The target was an OmpA family protein from Croceimicrobium, possibly a single domain of it.

Target sequence: MLVFFEFDSHRIQTLEAQRLFEWLDDNGNRNAQLYVLEAHADNTGPTEYNDALKLKRAETVKDFLMRQGISGRKIVIRPESEIQEQTKPDFLYRRVRIILQ

Starting minibinder sequence: SKEEVFAEMSDEEVREAIASPINHLKIFAFRLRAHPEASEDIARIKRVIKEAKNGPKTRENAVELYSFLDEVEALARRLEEEARARQ

All structures and statements about binding that follow came from computation, not from experiment.

## Mutant 1: K2R+E73Y

In the starting design, the first template, binder K2 formed a salt bridge with target D90 and lay against L92, while binder E73 paired with target R94. The double mutant was inferior by the score. R2 preserved the lysine's contacts, but Y73 exchanged the salt bridge for a hydrogen bond to target E6. Losing that charge pair was a plausible cause, although the mutations were not separated.

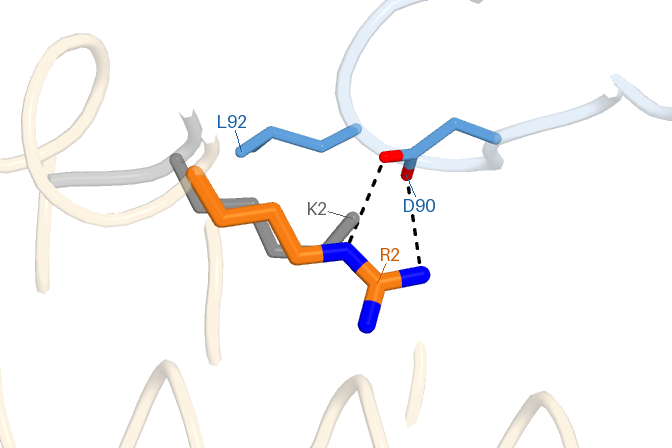
K2R beside target D90 and L92, with the old side chain gray, the new one orange and target residues blue, as in all close-ups. These views use one predicted model apiece and draw its polar contacts as dashes; only those that persist from model to model count as bonds in the text.

## Mutant 2: E73H+R77F

Both positions lay in the binder's fourth helix, where E73 bridged to target R94 and R77 rested on target F7. Replacing them was predicted to be very harmful. The mutant could not be placed reliably on the target, so its contacts were unknown. Removal of the acid may again have contributed.

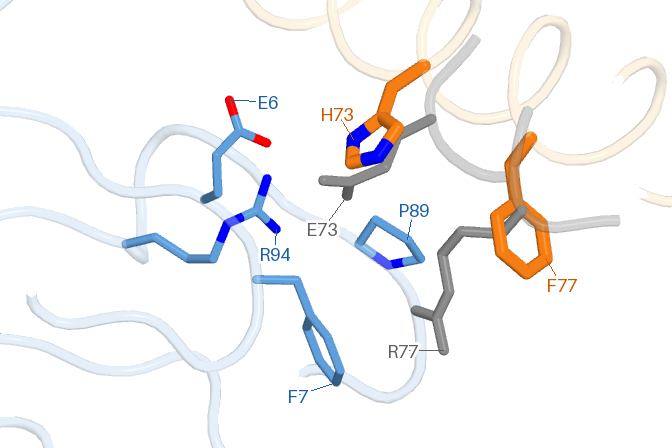
E73H+R77F with target E6, F7, P89 and R94.

## Mutant 3: V5Y

V5, in the binder's first helix, sat against target L92 and Y93. With tyrosine there, the binder was less likely to bind, by the model. No dependable binding arrangement emerged; perhaps the ring was too large for the space that valine filled.

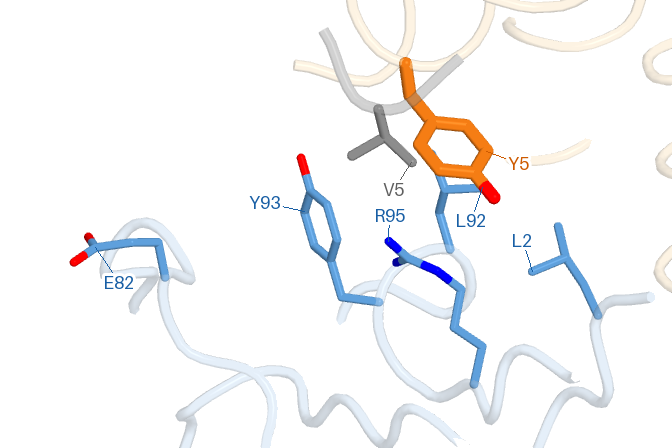
V5Y with target L2, E82, L92, Y93 and R95.

## Mutant 4: A19E+I27S

In the binder's second helix, A19 only grazed target R19, and I27 had no consistent partner. The pair was expected to enhance affinity greatly and became the template. S27 settled against target Q13, whereas E19 remained at the fringe of target E16 and R19. Binder N23 gained a hydrogen bond to target E16, and binder E16 one to the backbone of target M1. The helix may have seated better along this polar surface, but neither mutation could be credited alone.

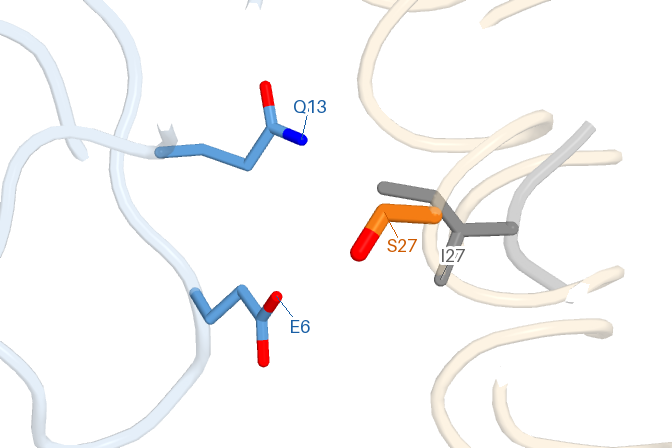
I27S with target E6 and Q13.

## Mutant 5: F28Y

Binder F28, further along the second helix, packed against target E6 and F91. Adding a hydroxyl to its ring was expected to hurt badly. Y28 lost F91 and scarcely reached E6, and the recently gained hydrogen bonds to target M1 and E16 disappeared. The hydroxyl probably fitted poorly in a site suited to a nonpolar ring.

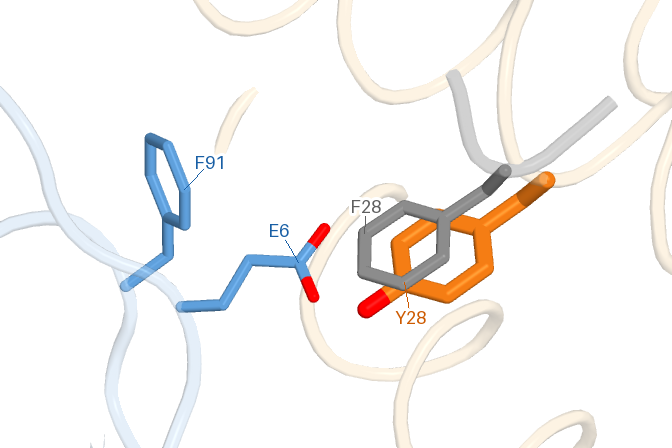
F28Y with target E6 and F91.

## Mutant 6: K2Y

Binder K2 still offered its charge to target D90 and its aliphatic stem to L92. By the score, the tyrosine mutant was far inferior. Y2 hydrogen-bonded to D90 and lay against target D90, L92 and Y93, but the salt bridge was gone. Broader packing apparently could not replace a positive charge beside this aspartate.

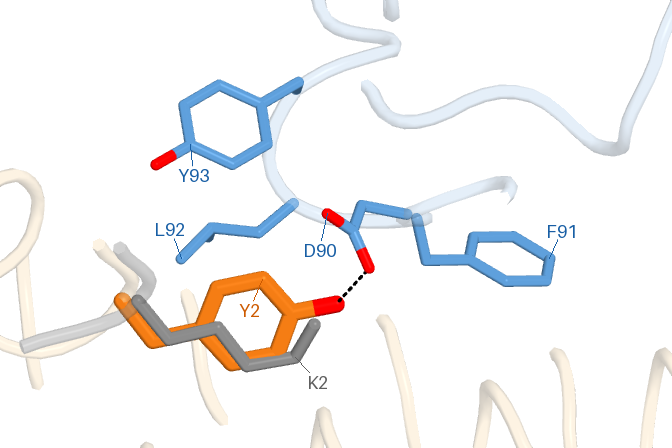
K2Y with target D90, F91, L92 and Y93.

## Mutant 7: M9F

M9, in the loop after the binder's first helix, touched target L2. Phenylalanine made the binder more likely to bind, by the model, and was carried forward. F9 retained L2 and also reached target R95, a strand residue. A rigid, flat ring presumably covered the leucine and arginine side chains better than flexible methionine.

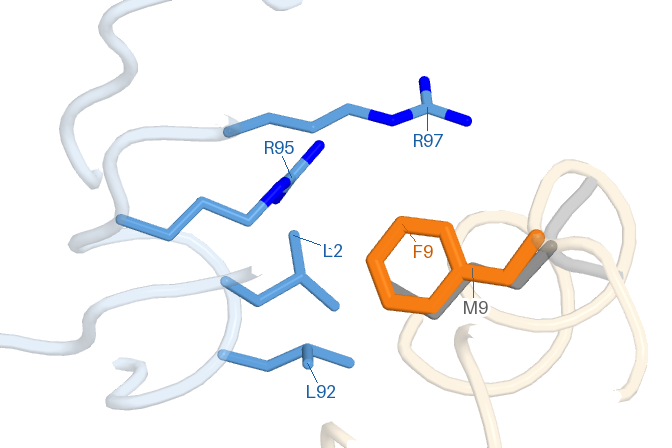
M9F with target L2, L92, R95 and R97.

## Mutant 8: E8G+A76V

E8, in the binder's first helix, merely brushed target R97, and A76, in the fourth, made no lasting contact. Together the mutations were predicted to be harmless but brought no gain, and the template was unchanged. Neither new residue engaged the target, consistent with both positions being peripheral.

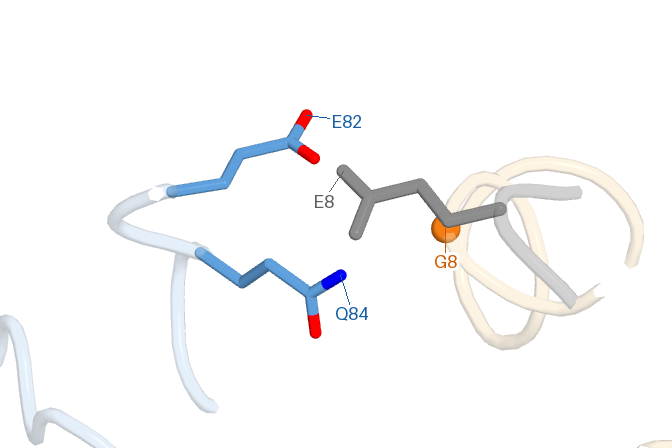
E8G with target E82 and Q84.

## Mutant 9: E71R

E71, in the binder's fourth helix, had no regular contact with the target. Reversing its charge was expected to reduce affinity. R71 made no such contact either, so the interface contacts did not explain the result.

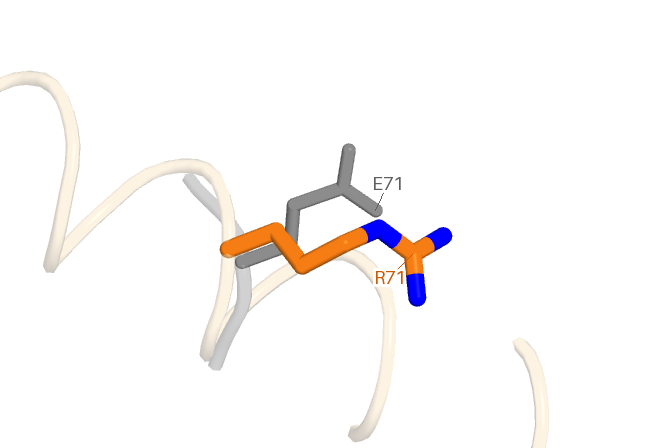
E71R, with no target residue near enough to be drawn.

## Mutant 10: F28Y

This mutation was repeated on the template containing F9, in which binder F28 still met target E6 and F91. It was predicted to be harmful, though less so than before. Y28 held on to E6 but again lost F91, supporting the inference that packing between the two phenylalanines mattered.

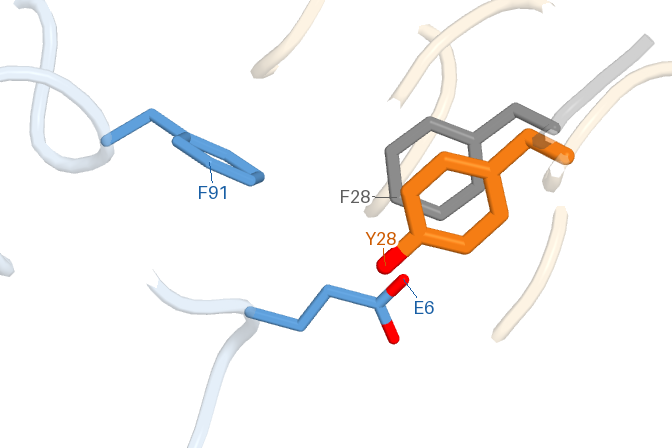
F28Y in the F9 template, with target E6 and F91.

## Mutant 11: S20Y

S20, in the binder's second helix, lay against target F4 and hydrogen-bonded to target E16. The model made the mutant much less likely to bind. Y20 contacted target F4, E16 and F91 but lacked the serine's hydrogen bond. Binder N23 also lost target E16, and binder H24 lost its bond to the backbone of target F4. The bulky ring seemed to have displaced a close-fitting polar network.

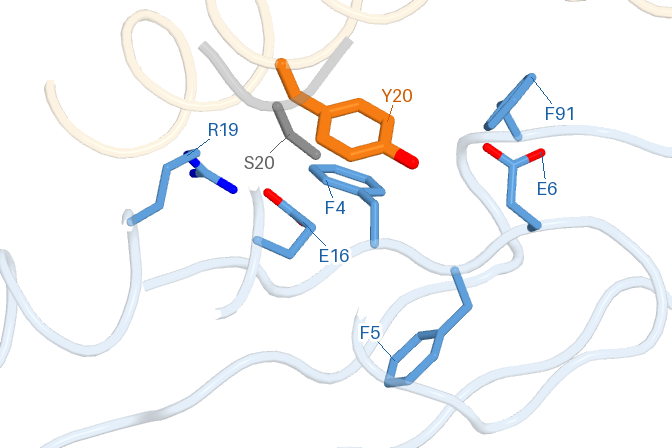
S20Y with target F4, F5, E6, E16, R19 and F91.

## Mutant 12: D70K

Binder D70, in the fourth helix, hydrogen-bonded to the backbone of target F91 while sitting near the like-charged D90. Lysine was expected to reduce affinity sharply. K70 formed no salt bridge, hardly reached D90 and gave up the backbone bond. That bond, which a carboxylate can accept and a lysine amine cannot, was probably worth more than relief from repulsion.

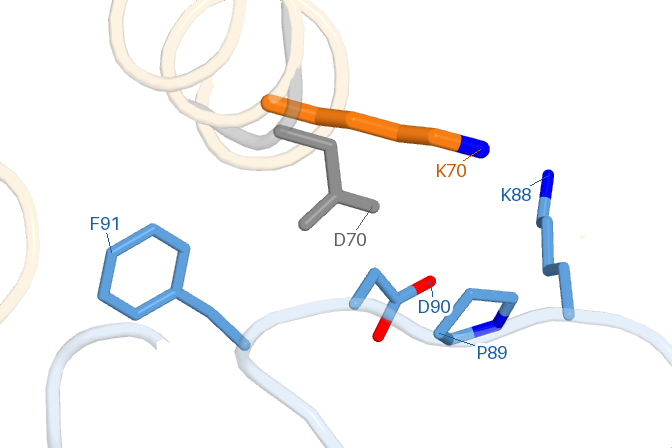
D70K with target K88, P89, D90 and F91.

## Mutant 13: E8R+E19L

Binder E8 and E19 had only glancing contacts, with target R97 and R19 respectively. The combination proved far inferior by the score. R8 formed a salt bridge with target E82, but L19 had no stable partner, and binder A17, K26 and S27 lost their packing on target F4, L15 and Q13, respectively. Since E8 had been dispensable in mutant 8, either the added arginine or the loss of E19 may have shifted the second helix.

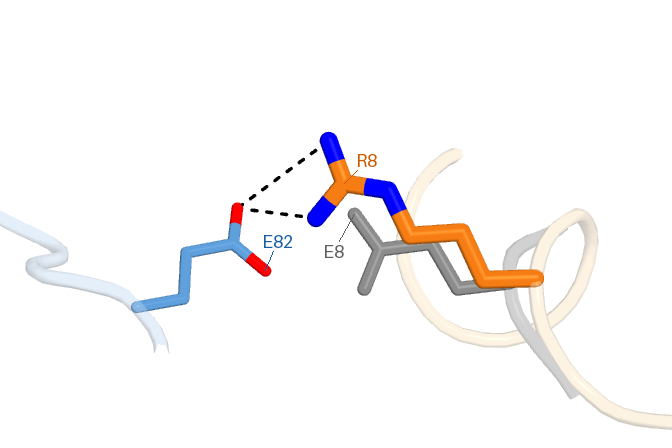
E8R with target E82.

## Mutant 14: E73D

In this template, binder E73 paired with target R94, hydrogen-bonded to the backbone of F7 and packed against F7 and F91, despite the nearby negative charge of target E6. Shortening it by a methylene was predicted to be very harmful. D73 kept R94 and F91 but lost F7 altogether. Charge alone thus seemed insufficient, and the position apparently needed glutamate's reach as well.

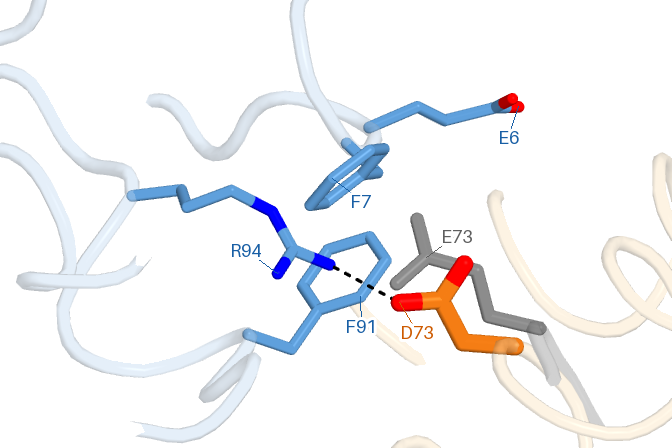
E73D with target E6, F7, F91 and R94.

## Mutant 15: F6L

Binder F6, in the first helix, leaned on target L92. Leucine was expected to help, and this mutant became the template. L6 maintained the contact, while binder F9 gained target L92 and binder E13 gained target L2. The smaller side chain may have let its neighbors settle closer.

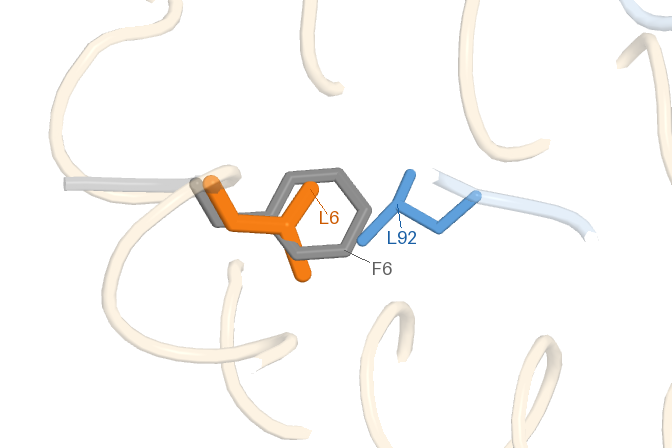
F6L with target L92.

## Mutant 16: E13L+F28W

Binder E13, in the second helix, packed against target L2 and formed a salt bridge with R97; binder F28 met target E6 and F91. A large reduction in affinity was expected for this mutant. L13 touched L2 and R97 without pairing charges, and W28, like tyrosine before it, lost F91. Binder H24 also lost its backbone bond to target F4. Either mutation could have been responsible.

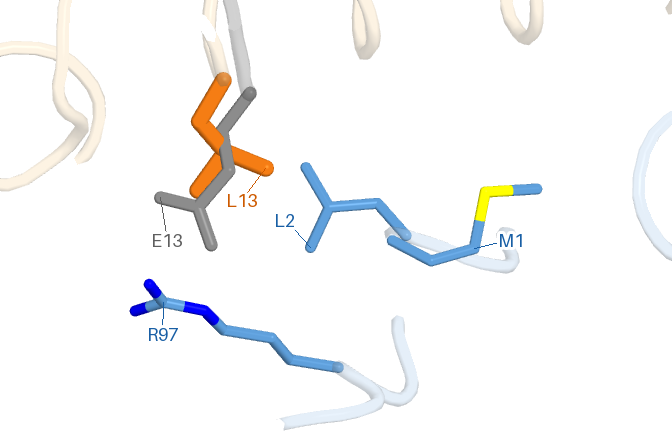
E13L with target M1, L2 and R97.

## Mutant 17: E13I

Here binder E13, the partner of target L2 and R97, was replaced alone. The mutation was predicted to be harmful. I13 kept only L2, and the surrounding contacts rearranged: binder E16 gained a salt bridge with target R19, while binder F9 and Y66 lost target L92 and F91, respectively. As with leucine, a nonpolar residue apparently could not stand in for the acid opposite R97.

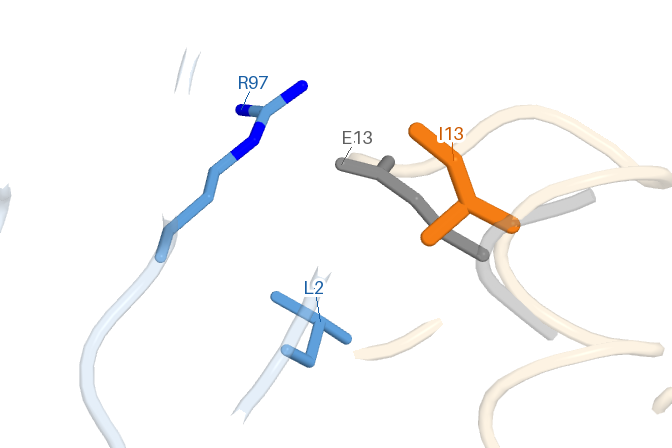
E13I with target L2 and R97.

## Mutant 18: H24W

H24, in the binder's second helix, hydrogen-bonded to the backbone of target F4 and nestled among target F4, Q13, E16 and F91. Tryptophan left the binder less likely to bind, by the model. W24 spread onto target F5 and E6 but lost E16 and the backbone bond, and binder S27 left target Q13. The larger ring probably could not reproduce histidine's hydrogen-bond geometry.

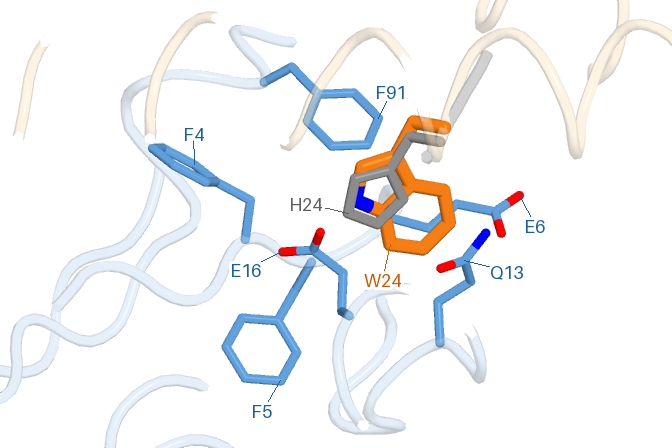
H24W with target F4, F5, E6, Q13, E16 and F91.

## The resulting design

The best design was mutant 15, carrying F6L+M9F+A19E+I27S. It was far superior to the starting design by the score, and its interface was predicted with confidence.

Final sequence: SKEEVLAEFSDEEVREAIESPINHLKSFAFRLRAHPEASEDIARIKRVIKEAKNGPKTRENAVELYSFLDEVEALARRLEEEARARQ

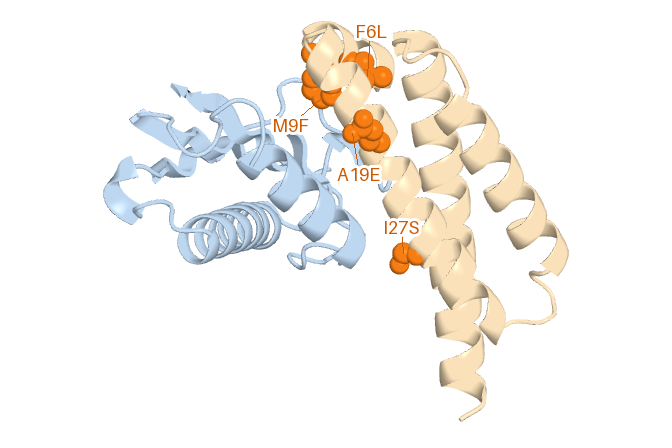
The whole final complex, with the target pale blue, the binder pale orange and side chains that differ from the start as orange spheres.

## What the target favored

The predictions favored closely fitted nonpolar side chains over target L2, F91, L92 and Y93: valine at binder position 5, leucine at 6, and phenylalanine at 9 and 28. Binder Y66 and L69 also covered target F91, but were never varied. Around this patch, the model preferred complementary charges, with binder K2 opposite target D90, E13 opposite R97 and a full-length glutamate at 73 opposite R94.

Compact polar residues were favored where the binder made hydrogen bonds: S20 to target E16, and H24 and D70 to the backbone of target F4 and F91. Binder E19 and S27 were predicted to be helpful as a pair, with their separate contributions unresolved.

The predictions argued against larger aromatic rings at binder positions 2, 5, 20, 24 and 28, against removing the acid at 13 or shortening it at 73, and against reversing the charge at 70 or 71. Extra packing did not make up for a lost salt bridge or hydrogen bond in these models.